# Designing a minibinder against ADP-dependent (S)-NAD(P)H-hydrate dehydratase

The target is ADP-dependent (S)-NAD(P)H-hydrate dehydratase from Eubacteriales.

Target sequence: MIEINQDFADGVLHSRNPETNKNDYGRILCVCGSAGYTGAAYFSAQGAVRMGSGVVTLAVPQGAWPVLAVKLNEPVVRPVPQDENGRFSVDALPKLLALAEKADALLIGCGLGRSDTLTEIVCTLLEKAACQIVLDADGINSITGHKDILRRTAKPVVLTPHAGEFARLSGKPDATAADAAQFAQDDRCIVLYKGHRTRIFTPDGGCYRNTSGNPGMAKGGSGDVLAGMLVSLCGQGIDAVPAACTAAWLHGRAGDLAANALSEYGMTPSDMLTQLPILLKRYNSKTW

Starting binder sequence: HRRRRGGPMTPEDRAERAEEIKDDQEEVADLLDETVKSGKPKSSDKASLARLAAFAKQLKKMAADGDIDEAKYQEIYRQIRETLKKVMAAM

All structures and binding outcomes here are computed predictions, and none has been measured in an experiment.

## Helix 1 and helix 3

Round 1 makes p.Leu32Phe + p.Tyr77Phe, in the binder's helices 1 and 3. The starting design has no reliable placement on the target, so neither old residue has contacts we can name. Provided this pair is present, the binder's hold on the target is predicted to loosen. The variant's placement is also uncertain, and the effects of the two substitutions cannot be separated. The starting design remains the running best.

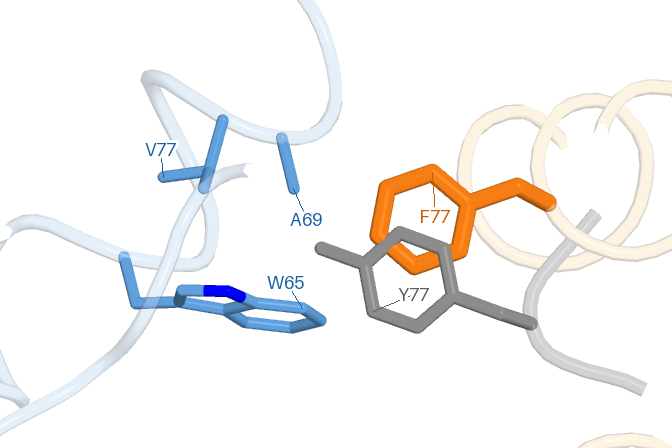
Binder substitution p.Tyr77Phe is shown near target Trp65, Ala69 and Val77, with the old side chain in gray, the new one in orange and target residues in blue. The close-ups each come from a single predicted structure, whose polar contacts are dashed; the text follows the consensus of the predictions, so the two can differ.

Round 2 tries p.Glu34Phe, replacing an acidic helix 1 residue, whose partners are unknown, with an aromatic one. Assuming the binder acquires this substitution, the complex is expected to be less stable. No dependable pose emerges to explain why, and the running best keeps Glu34.

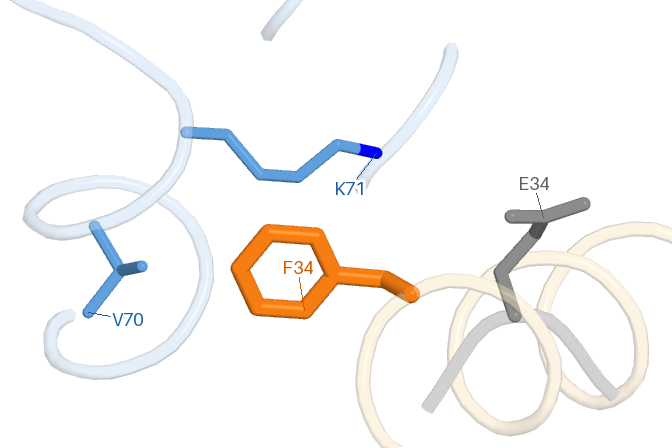
Binder substitution p.Glu34Phe is shown with target Val70 and Lys71, with the old binder laid onto the new pose.

Round 3 makes p.Arg81Lys in helix 3, where the arginine has no trustworthy contacts. When you put this substitution into the binder, predicted affinity stays about level. Lys81 can be placed, resting against target Ala69 and hydrogen bonding to the backbone of target Leu72. Both side chains are long, positive hydrogen-bond donors, which may make them similarly useful. The substitution is not carried forward.

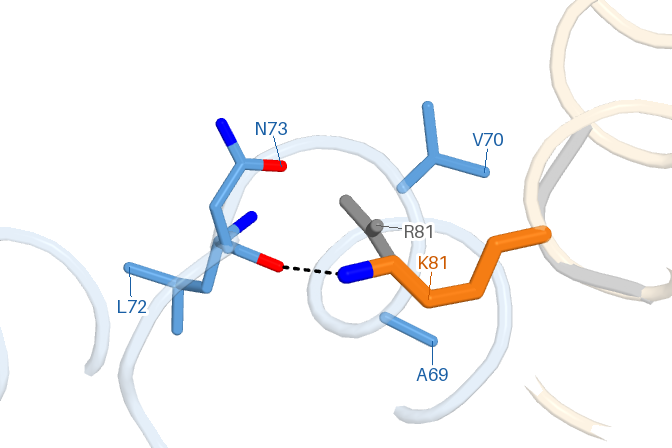
Binder substitution p.Arg81Lys is shown with target Ala69, Val70, Leu72 and Asn73.

## The N-terminal loop and the charged helix positions

Round 4 tries p.Thr10Ser, removing a methyl group from a binder loop residue with no assignable partner. Provided serine is present, the binder's modelled hold stays much the same. The pose is still unresolved, so it offers no explanation, and Thr10 stays.

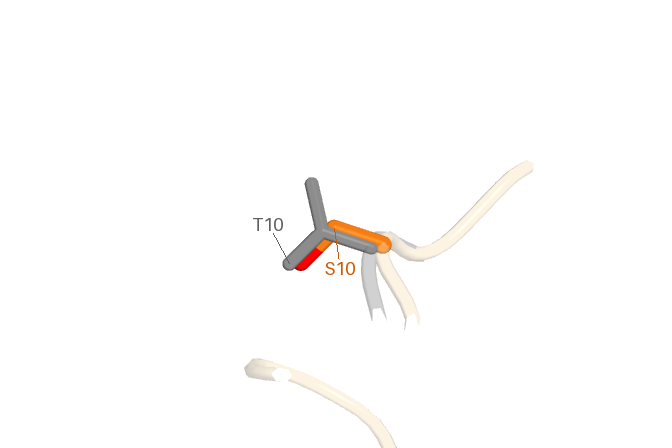
Binder substitution p.Thr10Ser is shown with the old binder laid onto the new pose and no target residue near enough to draw.

Round 5 returns to binder Arg81, still without defined contacts, and makes p.Arg81Met. Assuming the binder acquires methionine here, the complex is predicted to be less stable. Met81 cannot be placed reliably, but the comparison with lysine suggests that length alone is not enough: positive charge or hydrogen-bond donation probably matters. The running best is unchanged.

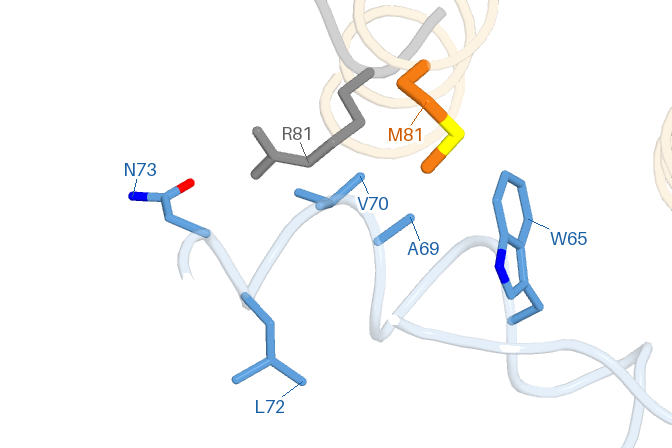
Binder substitution p.Arg81Met is shown with target Trp65, Ala69, Val70, Leu72 and Asn73.

Round 6 reverses a charge in helix 3 with p.Lys85Glu. What the lysine touches in the starting design is uncertain. When you put glutamate here, computed affinity falls. The negative charge or the shorter hydrocarbon stem could be responsible, but there is no credible pose to settle the question. Lys85 stays.

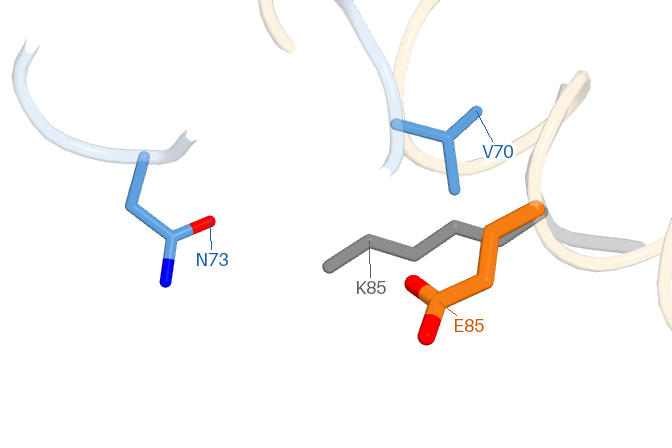
Binder substitution p.Lys85Glu is shown with target Val70 and Asn73.

Round 7 combines p.His1Arg + p.Asp24Ala, at the binder's N terminus and in helix 1, where neither old residue has an established partner. Provided both are present, the predicted hold changes little. The placement remains doubtful, and we cannot tell whether both substitutions are neutral or their effects cancel. Neither is kept.

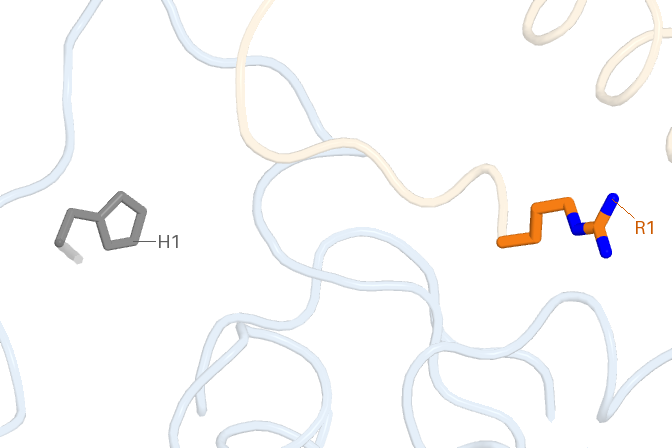
Binder substitution p.His1Arg is shown with the old binder laid onto the new pose and no target residue within drawing range.

## Along helix 1

Round 8 makes p.Leu31Gly, removing a helix 1 side chain whose contacts cannot be assigned. Assuming the binder acquires glycine here, the complex is predicted to be far more stable. The binder now has a defined pose, in which Gly31 just grazes target Gln62, Trp65 and Pro79.

Glycine usually destabilizes a helix and offers little surface to bury, so the likely benefit is space. Leucine may have collided with this patch and kept the neighboring binder residues from reaching their partners. This variant becomes the running best.

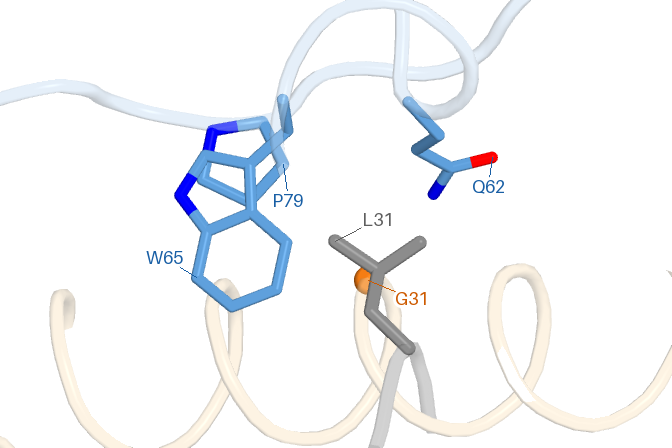
Binder substitution p.Leu31Gly is shown with target Gln62, Trp65 and Pro79.

Round 9 adds p.Glu16Gln + p.Glu27Phe, both in helix 1. Binder Glu16 has no consistent target contact, whereas Glu27 forms salt bridges with target Arg78 and Lys95 and lies against target Pro79 and Lys95. When you put this pair into the binder, predicted affinity falls sharply.

Gln16 now touches target Lys102, and Phe27 rests on target Pro79 and Pro81. The pose also shifts. Binder Asp24 gains a salt bridge to target Lys95 while binder Asp23 loses its own, binder Glu34 gains a hydrogen bond to target Gln82, and binder Thr35 leaves target Pro66. Losing the charge pairing of Glu27 is a plausible cause, although this round does not isolate it. Both substitutions are dropped.

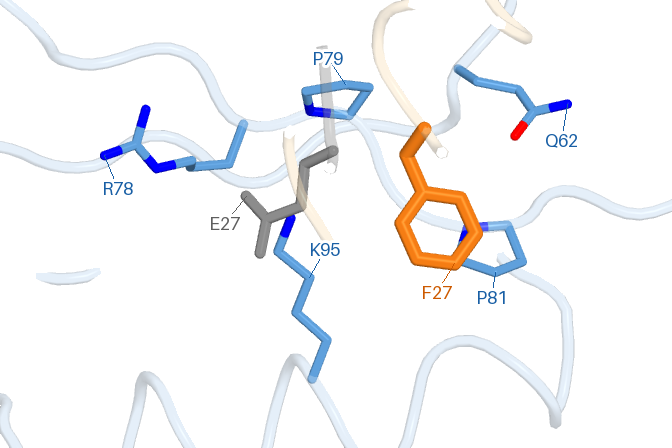
Binder substitution p.Glu27Phe is shown with target Gln62, Arg78, Pro79, Pro81 and Lys95.

## Helix 3 packing and the N-terminal loop

Round 10 tries p.Met88Phe in helix 3, where methionine sits against target Pro66, Val67 and Val70. Provided phenylalanine is present, the binder's hold is expected to loosen greatly. Phe88 touches the same residues, so the contacts alone do not explain the loss. A flexible methionine may follow the contours of this nonpolar patch better than a broad, rigid ring. Met88 is retained.

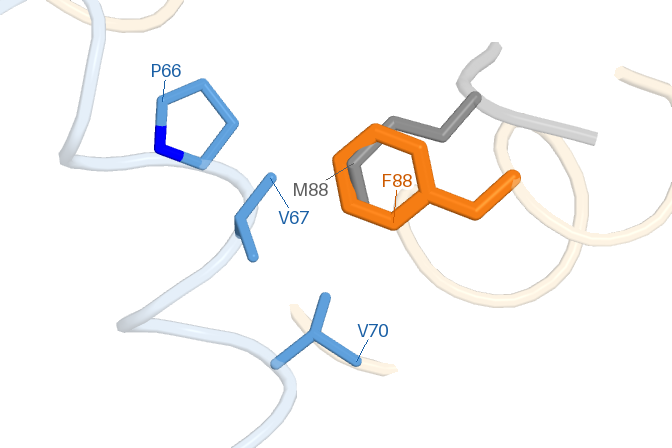
Binder substitution p.Met88Phe is shown with target Pro66, Val67 and Val70.

Round 11 makes p.Arg2Ile + p.Arg4Asn in the binder's N-terminal loop. Arg2 has no lasting partner, and Arg4 only brushes target Asp24. Assuming the binder acquires both, the modelled complex is about as stable as before. Ile2 likewise finds no regular partner, and Asn4 lightly touches target Asn21. These positions probably contribute little in either form, and the running best stands.

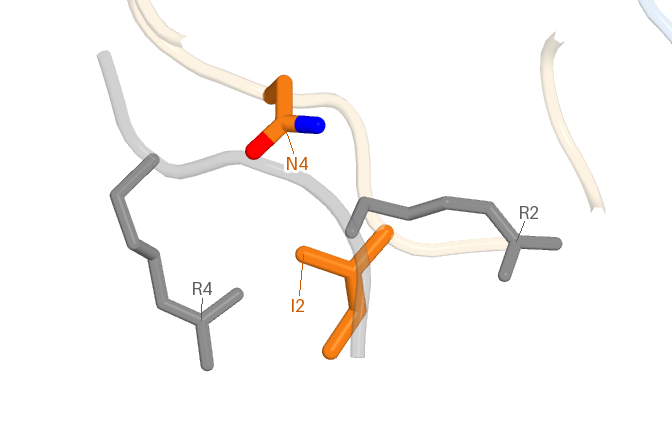
Binder substitutions p.Arg2Ile + p.Arg4Asn are shown with the old binder laid onto the new pose and no target residue close enough to draw.

Round 12 makes p.Tyr77Phe on its own. In the running best, this helix 3 tyrosine leans against target Trp65. When you put phenylalanine in its place, computed affinity falls steeply. Phe77 makes only glancing contact with the tryptophan. The side chains differ by just a hydroxyl group, which may help position the ring or extend its reach, though no hydrogen bond from it to the target is evident. Tyr77 stays.

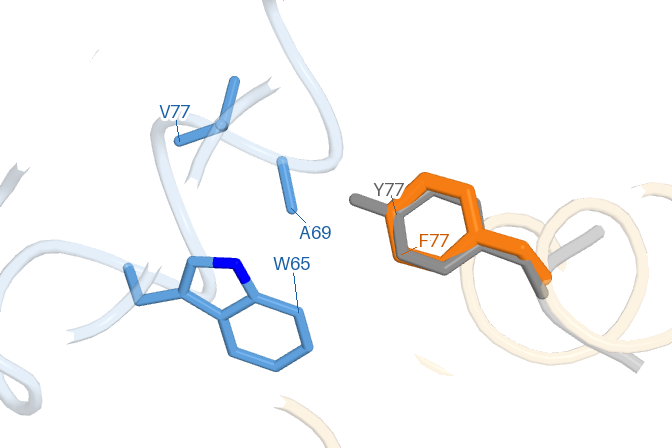
Binder substitution p.Tyr77Phe is shown with target Trp65, Ala69 and Val77.

## Around target Gln62, Asn73 and Arg78

Round 13 combines p.Glu34Phe + p.Arg81Lys. Binder Glu34 lies against target Gln62, while binder Arg81 hydrogen bonds to target Asn73 and to the backbone of target Ala69 and Val70. Provided both substitutions are present, the binder's hold is predicted to tighten, and this variant becomes the running best.

Phe34 spreads across target Gln62, Gly63 and Gln82. Lys81 keeps the bonds to target Ala69 and Asn73 and reaches the backbone of target Leu72 instead of Val70. The ring may cover more surface, and lysine may suit the backbone oxygens, but neither can be credited alone. In the starting design, p.Glu34Phe is unfavorable and p.Arg81Lys about neutral. Their value here may depend on each other or on the pose that Gly31 allows.

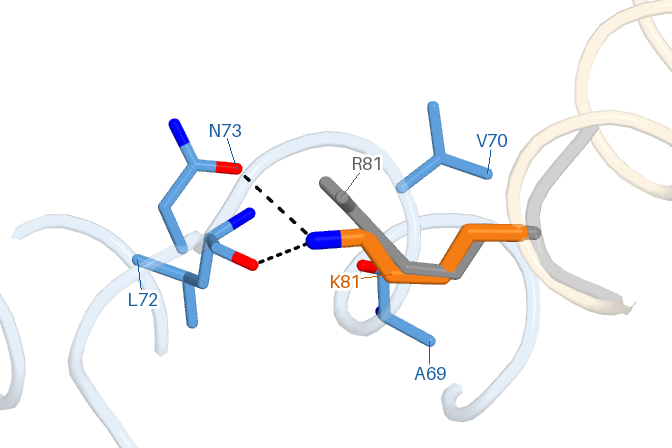
Binder substitution p.Arg81Lys is shown with target Ala69, Val70, Leu72 and Asn73.

Round 14 makes p.Asp24Glu in helix 1, where the binder's aspartate lies against target Arg78 and forms a salt bridge with it. Assuming the binder acquires glutamate, the complex is predicted to be more stable. Glu24 still rests against the arginine, but the salt bridge is no longer seen, so the contacts do not readily explain the gain. Glutamate's greater preference for helices, or its longer reach, may help. The substitution joins the running best.

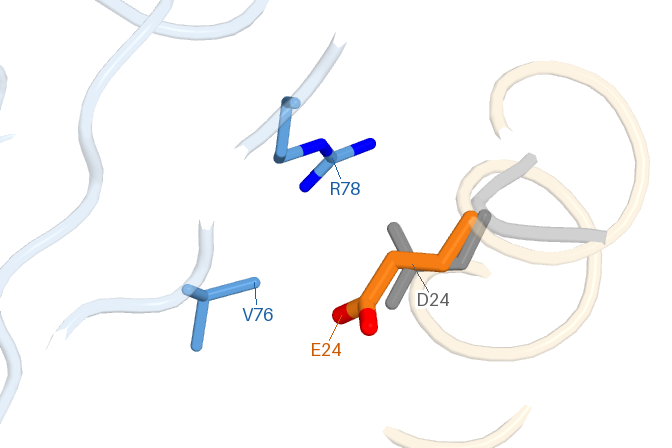
Binder substitution p.Asp24Glu is shown with target Val76 and Arg78.

## The whole interface

The best design overall carries p.Asp24Glu + p.Leu31Gly + p.Glu34Phe + p.Arg81Lys. Its predicted binding is far better than that of the starting design, and its interface is modelled with confidence.

Final binder sequence: HRRRRGGPMTPEDRAERAEEIKDEQEEVADGLDFTVKSGKPKSSDKASLARLAAFAKQLKKMAADGDIDEAKYQEIYRQIKETLKKVMAAM

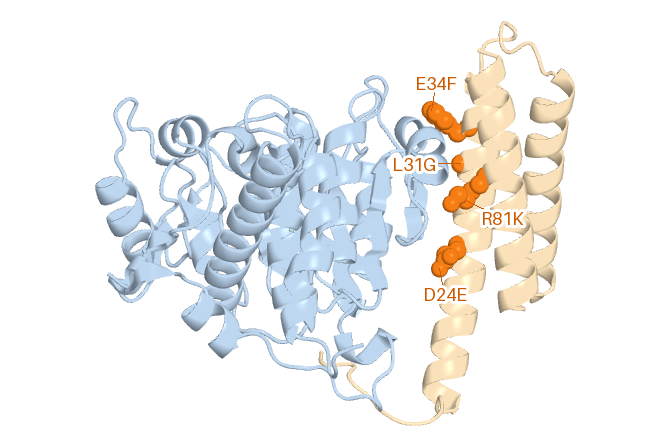
The whole final complex is shown with the target in pale blue, the binder in pale orange and the side chains that differ from the start as orange spheres.

On binder helix 1, the predictions favor glycine at position 31, apparently to make room beside target Trp65, which binder Val28 and Leu32 also contact. Acidic side chains face the target's basic ones: binder Glu27 pairs with target Arg78 and Lys95, binder Glu24 rests on target Arg78, and binder Glu20, which is untested, pairs with target Arg27. Phenylalanine at position 34 is favored in the company of Gly31 and Lys81.

On binder helix 3, the predictions favor tyrosine at position 77 against target Trp65, and a positive hydrogen-bond donor at position 81 for target Asn73 and the nearby backbone. They prefer lysine to glutamate at position 85, beside target Val70, and a flexible methionine at position 88, on the nonpolar patch it shares with binder Leu84. The tested N-terminal loop positions seem to matter little.

The predictions argue against leucine's bulk at binder position 31, phenylalanine at 77 or 88, methionine at 81, glutamate at 85 and, less certainly, giving up the negative charge at 27.